# Side-chain replacements in a nanobody against a four helix bundle protein

The target is a four helix bundle protein from a Gemmatimonadaceae bacterium.

Target sequence: MADFKKLLVWQKAHATALDAHRIGGRIRGANHSTLRHQIIKSAMSVPANIVEGSGHQSAREFSRFLRMALNSTTELEYQILTAKDLRVLPESGSLTLLSQIIEVRKMIYGLMRYLSSRAAAGEKPENPRATRLN

Starting nanobody, numbered sequentially along the chain: QVQLQESGGGLVQAGGSLRLSCAASGSTEPIQAGGWYRQAPGKQREFVAISVAKLTKYAGSVKGRFTISRDNAKNTVYLQMNSLEPEDTAVYYCNVLYYSDEYWGQGTQVTVSA

Co-folded model of the target and the binder:
Amino acid sequence: MADFKKLLVWQKAHATALDAHRIGGRIRGANHSTLRHQIIKSAMSVPANIVEGSGHQSAREFSRFLRMALNSTTELEYQILTAKDLRVLPESGSLTLLSQIIEVRKMIYGLMRYLSSRAAAGEKPENPRATRLN
Amino acid sequence: QVQLQESGGGLVQAGGSLRLSCAASGSTEPIQAGGWYRQAPGKQREFVAISVAKLTKYAGSVKGRFTISRDNAKNTVYLQMNSLEPEDTAVYYCNVLYYSDEYWGQGTQVTVSA
Repeated sequence: MADFKKLLVWQKAHATALDAHRIGGRIRGANHSTLRHQIIKSAMSVPANIVEGSGHQSAREFSRFLRMALNSTTELEYQILTAKDLRVLPESGSLTLLSQIIEVRKMIYGLMRYLSSRAAAGEKPENPRATRLN
Repeated sequence: QVQLQESGGGLVQAGGSLRLSCAASGSTEPIQAGGWYRQAPGKQREFVAISVAKLTKYAGSVKGRFTISRDNAKNTVYLQMNSLEPEDTAVYYCNVLYYSDEYWGQGTQVTVSA
């Protein structure tokens, strides 16, 4: 069993998901129930994909799930921005969540880049110079 | 700011073993990943090993002889090098991913004599 709790990116994504669940759950109005659900779903998908990826023994599969987590951060960013523009979330809470999402995205990307330096199939362009004796 | 301190290098006879250590000081959170690279005189730096979560990966030339490990409580990355050969002679650099940024050590010399 992978020990995903030791990954800082998971710790930050989990905290972001809990904050999004708490704040998004306060969106009022029947006409906003879809947006509320989408925010909570997207926010939970980020750490869930990190957990799934961390269980693989393959850098390629780990990176694939990290890309899915990365895509969920983009979806969540759009949804929070929409909620802010509709004024169904407080501006300060929205800006705080957006800042957390950006930090998590940078960490996901950093981890993906780190993994790509030794992709399984050999010397691909994403790792052009780090591989062999000259 | 995170600073890396490598240790454990030196001179060893062929067939011997060394254990390299790389401690990440100035960090208050876990490192995300750790790795080792090496550079022989007149050659380009080459990948040796990485450790990310439970994933480990090695260069083909060292697989089965070298083992990377981490001590998360100490934010320290290790490289156990067994069955050393003269071709392993190089400066070994550790690297870590902290938050979204990579940090590099100053390097430690490993010399394997016949």

Every structure and binding outcome described here is computed, not measured.

## 1. Alanine 33 to valine

Once alanine 33 is changed to valine in CDR1, predicted affinity is far lower. Either side chain rests against target Tyr114, but with valine the nanobody shifts. Binder Gly35 loses its backbone hydrogen bond to that tyrosine, and binder Val52 comes away from target Tyr114 and Leu115. The branched side chain probably needs more room than this spot offers.

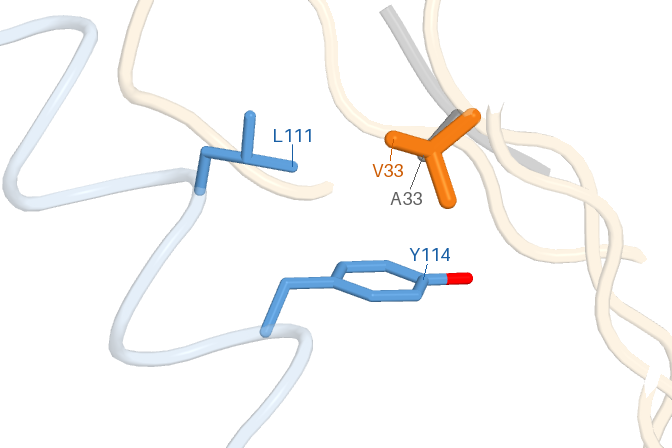
Alanine 33 to valine, with the old side chain in gray, the new one in orange, and target Leu111 and Tyr114 in blue. Each close-up shows one of several predicted models, with close polar atoms joined by dashes; only those that persist from model to model count as bonds in the text.

## 2. Glycine 34 to alanine

Glycine 34 to alanine: a worse binder in the prediction. This CDR1 position only grazes target Tyr114 with either residue, and binder Pro30 gains contact with target Leu8. The contacts do not explain the loss, and glycine stays.

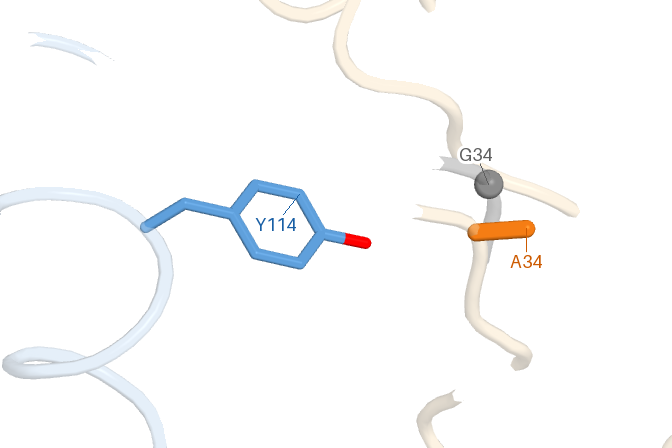
Glycine 34 to alanine, beside target Tyr114.

## 3. Asparagine 95 to histidine

The candidate changing asparagine 95 to histidine in CDR3 is modelled to bind about as tightly as the working design. Histidine still lies against target Tyr114, though the hydrogen bond now comes from the binder's backbone. Among other adjustments, binder Tyr37 gains a hydrogen bond to the backbone of target Arg118, while binder Val52 and Ala53 lose target Leu115 and Phe62, respectively. These changes may cancel, and asparagine is kept.

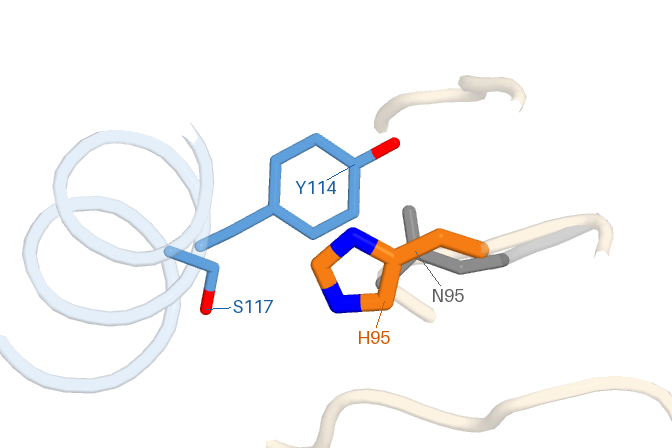
Asparagine 95 to histidine near target Tyr114 and Ser117, with the old binder superimposed on the new pose.

## 4. Serine 100 to arginine

With serine 100 changed to arginine in CDR3, affinity is expected to be lower. Serine sits against target Lys106. Arginine reaches target Met107 as well, but brings its positive charge close to the lysine. Repulsion plausibly outweighs the gains, which include a hydrogen bond from binder Tyr99 to target Glu103.

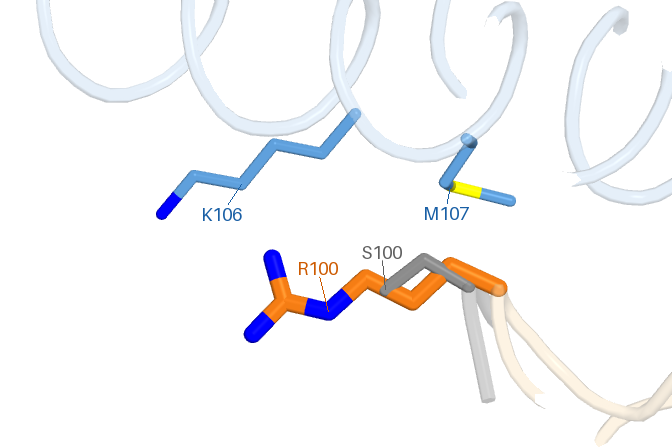
Serine 100 to arginine, with target Lys106 and Met107.

## 5. Glutamate 29 to tyrosine and tyrosine 99 to leucine

Glutamate 29 to tyrosine with tyrosine 99 to leucine: essentially no change in predicted binding. In CDR1, position 29 touches target Leu8 either way. In CDR3, Tyr99 lies against target Leu8, Lys12 and Met107, whereas leucine only brushes Leu8 and Met107. The pose shifts, and binder Phe47 leaves target Arg118. Nothing in the contacts clearly offsets these losses, and the starting sequence remains the working design.

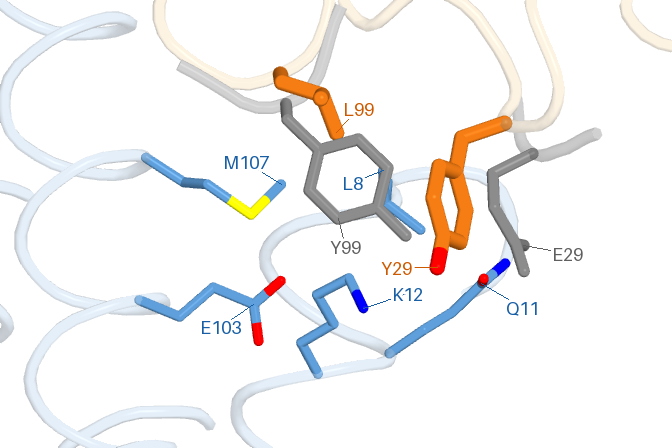
Glutamate 29 to tyrosine and tyrosine 99 to leucine, with target Leu8, Gln11, Lys12, Glu103 and Met107.

## 6. Glutamine 32 to aspartate

Changing glutamine 32 to aspartate gives a complex predicted to be tighter than that of the working design. This CDR1 glutamine touches target Leu8 and Val9 and hydrogen bonds to the Val9 backbone. Aspartate settles against target Leu7 and Leu8 and bonds to the backbones of both Leu8 and Val9. They begin a helix, where exposed amide groups typically welcome a short, negative side chain, so helix capping is a likely explanation. Asp32 is carried forward.

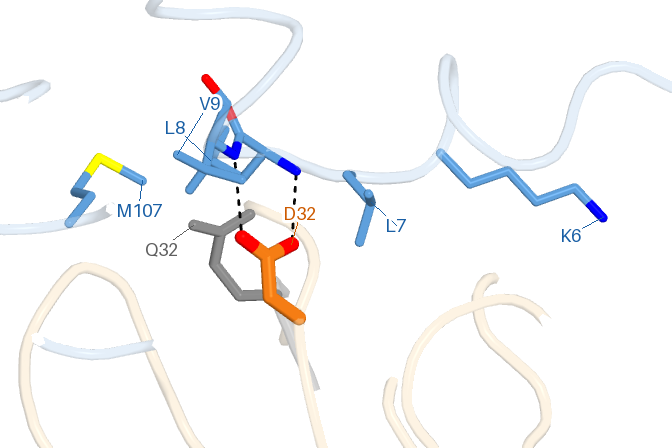
Glutamine 32 to aspartate, with target Lys6, Leu7, Leu8, Val9 and Met107.

## 7. Glycine 34 to leucine and valine 96 to leucine

Once glycine 34 and valine 96 are both changed to leucine, computed affinity is about the same. These CDR1 and CDR3 positions have only marginal contact with target Tyr114 before and after, so the added bulk probably points away from it. Tolerance of leucine in this pair argues against simple crowding as the reason alanine fared poorly at position 34. Neither replacement is kept.

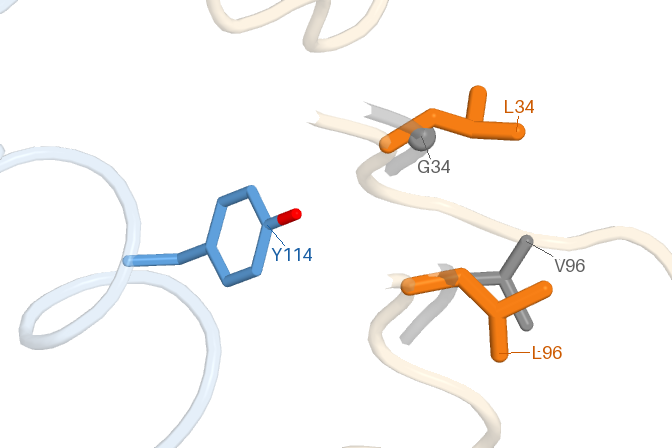
Glycine 34 to leucine and valine 96 to leucine, near target Tyr114.

## 8. Aspartate 32 to tryptophan

Aspartate 32 to tryptophan: a far worse binder, as modelled. The indole spreads across target Leu7, Leu8, Val9 and Leu111, but the hydrogen bonds to the target backbone disappear, and binder Pro30 loses target Leu8. Extra hydrophobic contact apparently cannot substitute for satisfying the end of that helix.

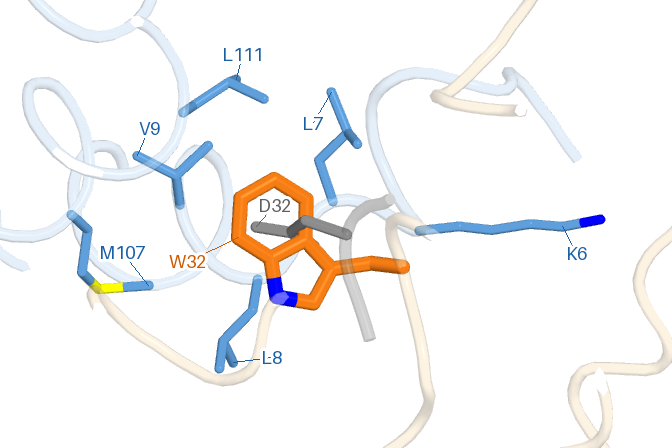
Aspartate 32 to tryptophan, with target Lys6 through Val9, Met107 and Leu111.

## 9. Alanine 33 to glycine and lysine 57 to isoleucine

The candidate combining alanine 33 to glycine with lysine 57 to isoleucine is predicted to bind more tightly than the working design. Without its methyl group, position 33 hardly meets target Tyr114, but the backbone of neighbouring Gly34 now hydrogen bonds to that tyrosine, and binder Val52 reaches target Leu111. In CDR2, Ile57 gives up lysine's hydrogen bond to the backbone of target Ala119 and only skims target Ala59. A closer fit of CDR1 around the tyrosine would agree with the valine result, although neither replacement is tested alone. Both join the working design.

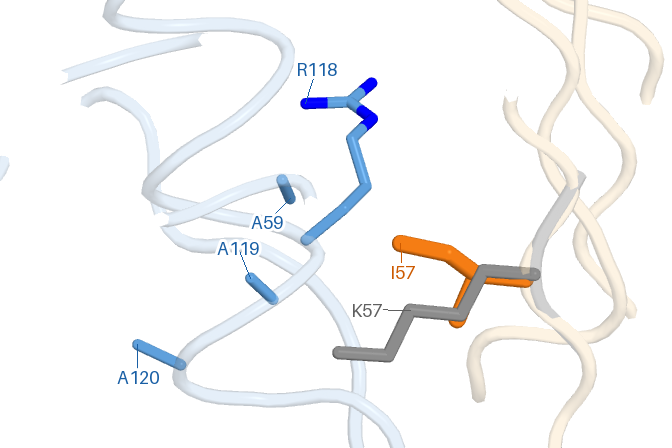
Lysine 57 to isoleucine, with target Ala59, Arg118, Ala119 and Ala120.

## 10. Proline 30 to isoleucine

With proline 30 changed to isoleucine, predicted affinity is essentially unchanged. This CDR1 residue trades contact with target Leu8 for contact with target Lys6. The exchange seems even, and proline stays.

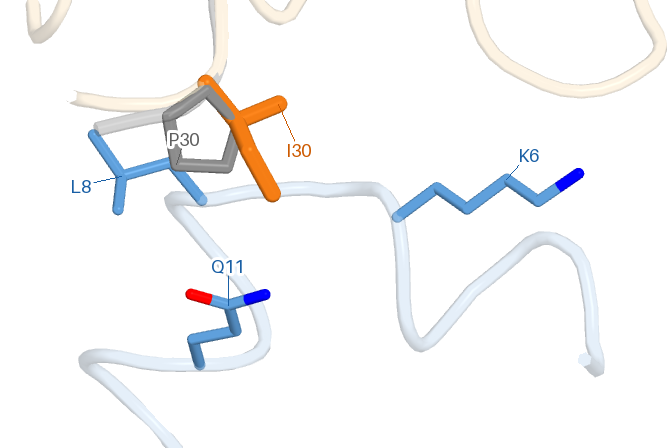
Proline 30 to isoleucine, with target Lys6, Leu8 and Gln11.

## 11. Glutamate 102 to threonine

Glutamate 102 to threonine: a better binder by prediction. In the working design, this CDR3 glutamate leans on target Tyr114 and forms a salt bridge with target Arg118. Threonine keeps the tyrosine contact and loses the bridge, while binder Ile57 gains contact with target Arg118 and binder Tyr37 with target Ala121. Exposed salt bridges often contribute little, so the new packing may more than repay the loss. Thr102 is carried forward.

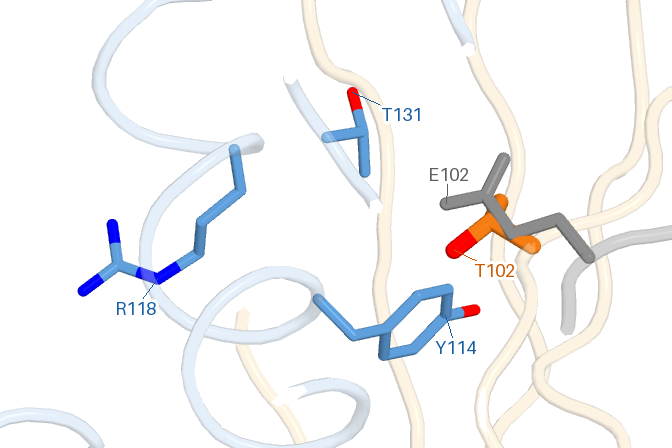
Glutamate 102 to threonine, with target Tyr114, Arg118 and Thr131.

## 12. Valine 52 to methionine and leucine 97 to serine

The candidate pairing valine 52 to methionine with leucine 97 to serine is expected to bind far less tightly than the working design. Beforehand, Val52 in CDR2 nestles among target Phe62, Leu111 and Tyr114, and Leu97 in CDR3 covers target Gly110, Leu111 and Tyr114. The variant cannot be placed reliably, so its contacts are unknown. Lengthening one side chain while making the other small and polar probably disrupts this hydrophobic centre, but their effects cannot be separated.

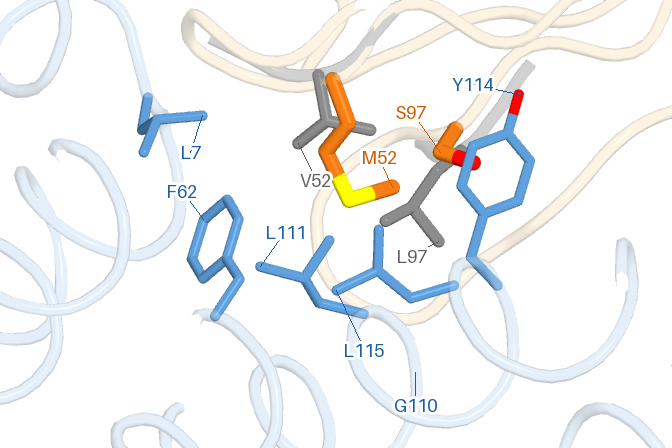
Valine 52 to methionine and leucine 97 to serine, overlaid on the earlier pose, with target Leu7, Phe62, Gly110, Leu111, Tyr114 and Leu115.

## 13. Alanine 53 to valine

Once alanine 53 is changed to valine in CDR2, modelled affinity stays about where it was. Valine keeps the contact with target Leu7 and adds target Asp3, which also forms a salt bridge with binder Lys54. These additions bring no evident benefit, and alanine remains.

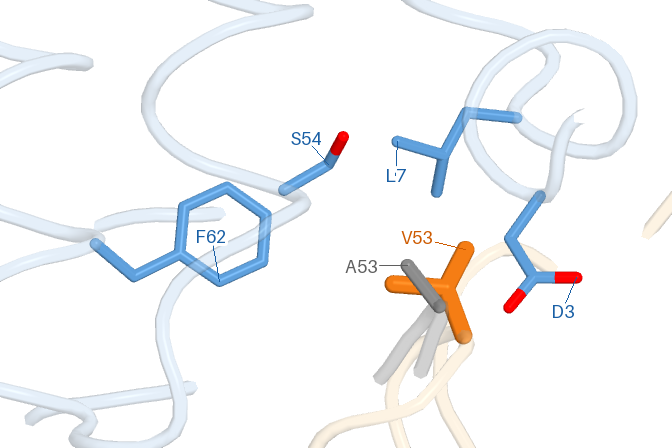
Alanine 53 to valine, with target Asp3, Leu7, Ser54 and Phe62.

## 14. Aspartate 32 to tyrosine

Aspartate 32 to tyrosine: a much worse predicted binder. No trustworthy arrangement of the complex emerges. As with tryptophan, a large aromatic side chain presumably cannot reproduce aspartate's hydrogen bonds to the backbone of target Leu8 and Val9.

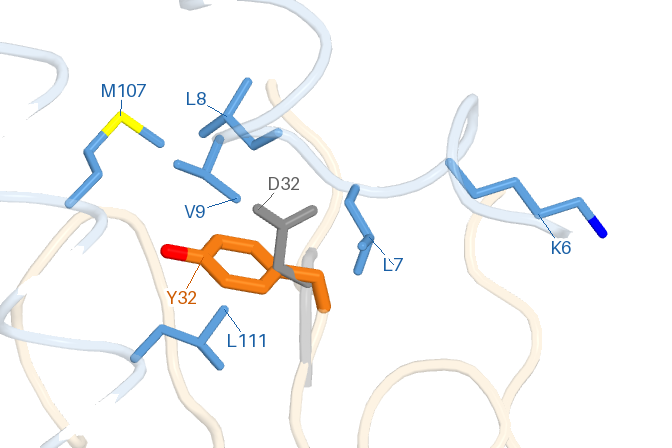
Aspartate 32 to tyrosine, with target Lys6 through Val9, Met107 and Leu111.

## 15. Valine 52 to isoleucine and isoleucine 57 to tyrosine

Changing valine 52 to isoleucine and isoleucine 57 to tyrosine gives a complex computed to be weaker than that of the working design. Both CDR2 positions keep their partners. Binder Ile52 adds target Leu115, while binder Tyr57 adds target Ser58 and a hydrogen bond to the backbone of target Ala59. The richer contacts do not account for the decline, and neither replacement is retained.

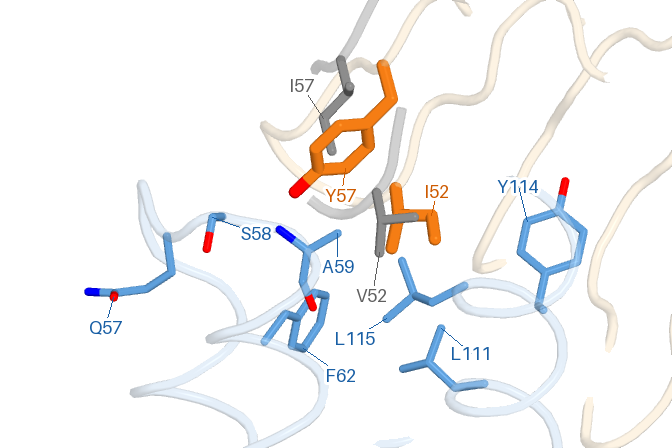
Valine 52 to isoleucine and isoleucine 57 to tyrosine, with target Gln57, Ser58, Ala59, Phe62, Leu111, Tyr114 and Leu115.

## 16. Alanine 53 to threonine

With alanine 53 changed to threonine, expected affinity is about the same. Like valine, threonine holds on to target Leu7 and extends to target Asp3. The position seems to accept small side chains whether polar or not, and the working design keeps alanine.

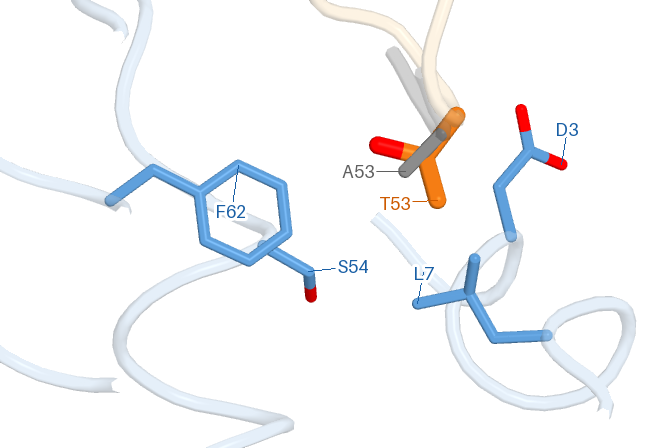
Alanine 53 to threonine, with target Asp3, Leu7, Ser54 and Phe62.

## 17. Leucine 97 to arginine and serine 100 to arginine

The candidate combining leucine 97 to arginine with serine 100 to arginine is predicted to bind far less tightly than the working design. Before the change, binder Leu97 covers target Gly110, Leu111 and Tyr114, while binder Ser100 touches target Lys106 and Met107 and bonds through its own backbone to target Arg113. The variant has no dependable pose. Burying a charge at position 97 is probably costly, and arginine at position 100 was already unfavorable alone.

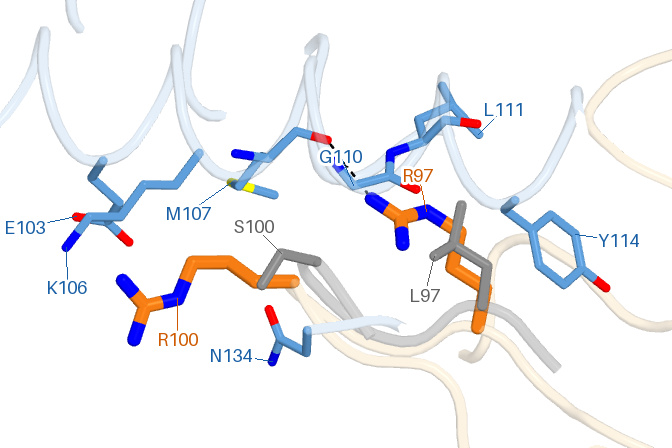
Leucine 97 to arginine and serine 100 to arginine, with target Glu103, Lys106, Met107, Gly110, Leu111, Tyr114 and Asn134.

## What the target wants from a binder

The best design carries glutamine 32 to aspartate, alanine 33 to glycine, lysine 57 to isoleucine and glutamate 102 to threonine. It is predicted to bind far better than the starting nanobody, and its interface is modelled with confidence.

Final sequence: QVQLQESGGGLVQAGGSLRLSCAASGSTEPIDGGGWYRQAPGKQREFVAISVAKLTIYAGSVKGRFTISRDNAKNTVYLQMNSLEPEDTAVYYCNVLYYSDTYWGQGTQVTVSA

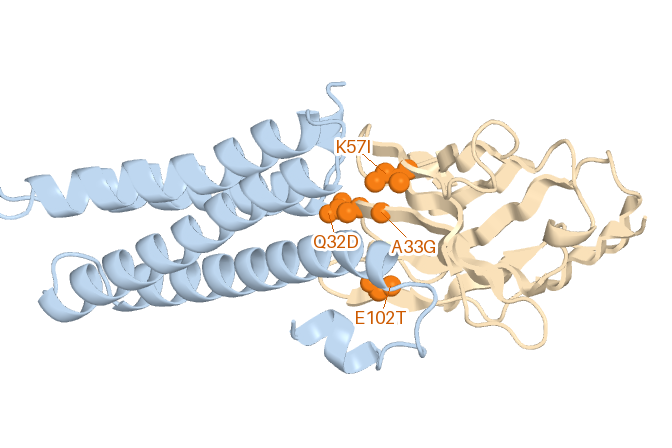
The whole final complex, with the target in pale blue, the binder in pale orange, and side chains that differ from the start as orange spheres.

The predictions favor a binder that closely surrounds target Tyr114. The backbones of binder Gly34 and Gly35 and the side chain of Asn95 hydrogen bond to it, while binder Ile50, Val52, Leu97 and Thr102 enclose it. Position 33 appears to need minimal bulk, and threonine is preferred to glutamate at 102. Compact, hydrophobic Val52 and aliphatic Leu97 look worth preserving, though they were only changed in pairs.

At the helix beginning with target Leu8 and Val9, the predictions favor a short hydrogen bond acceptor, aspartate, at binder position 32. Binder Ile57 fits against target Ala59 and Arg118, though its own contribution is not isolated, and small, neutral Ser100 suits the neighbourhood of target Lys106. Binder positions 30 and 53 tolerate the replacements tried.

The changes to avoid, on these predictions, are aromatic rings at binder position 32, branching at 33, positive charge at 100, and probably polar or charged residues at 97. Added contact alone is a poor guide, since several larger side chains touch more of the target without improving predicted binding.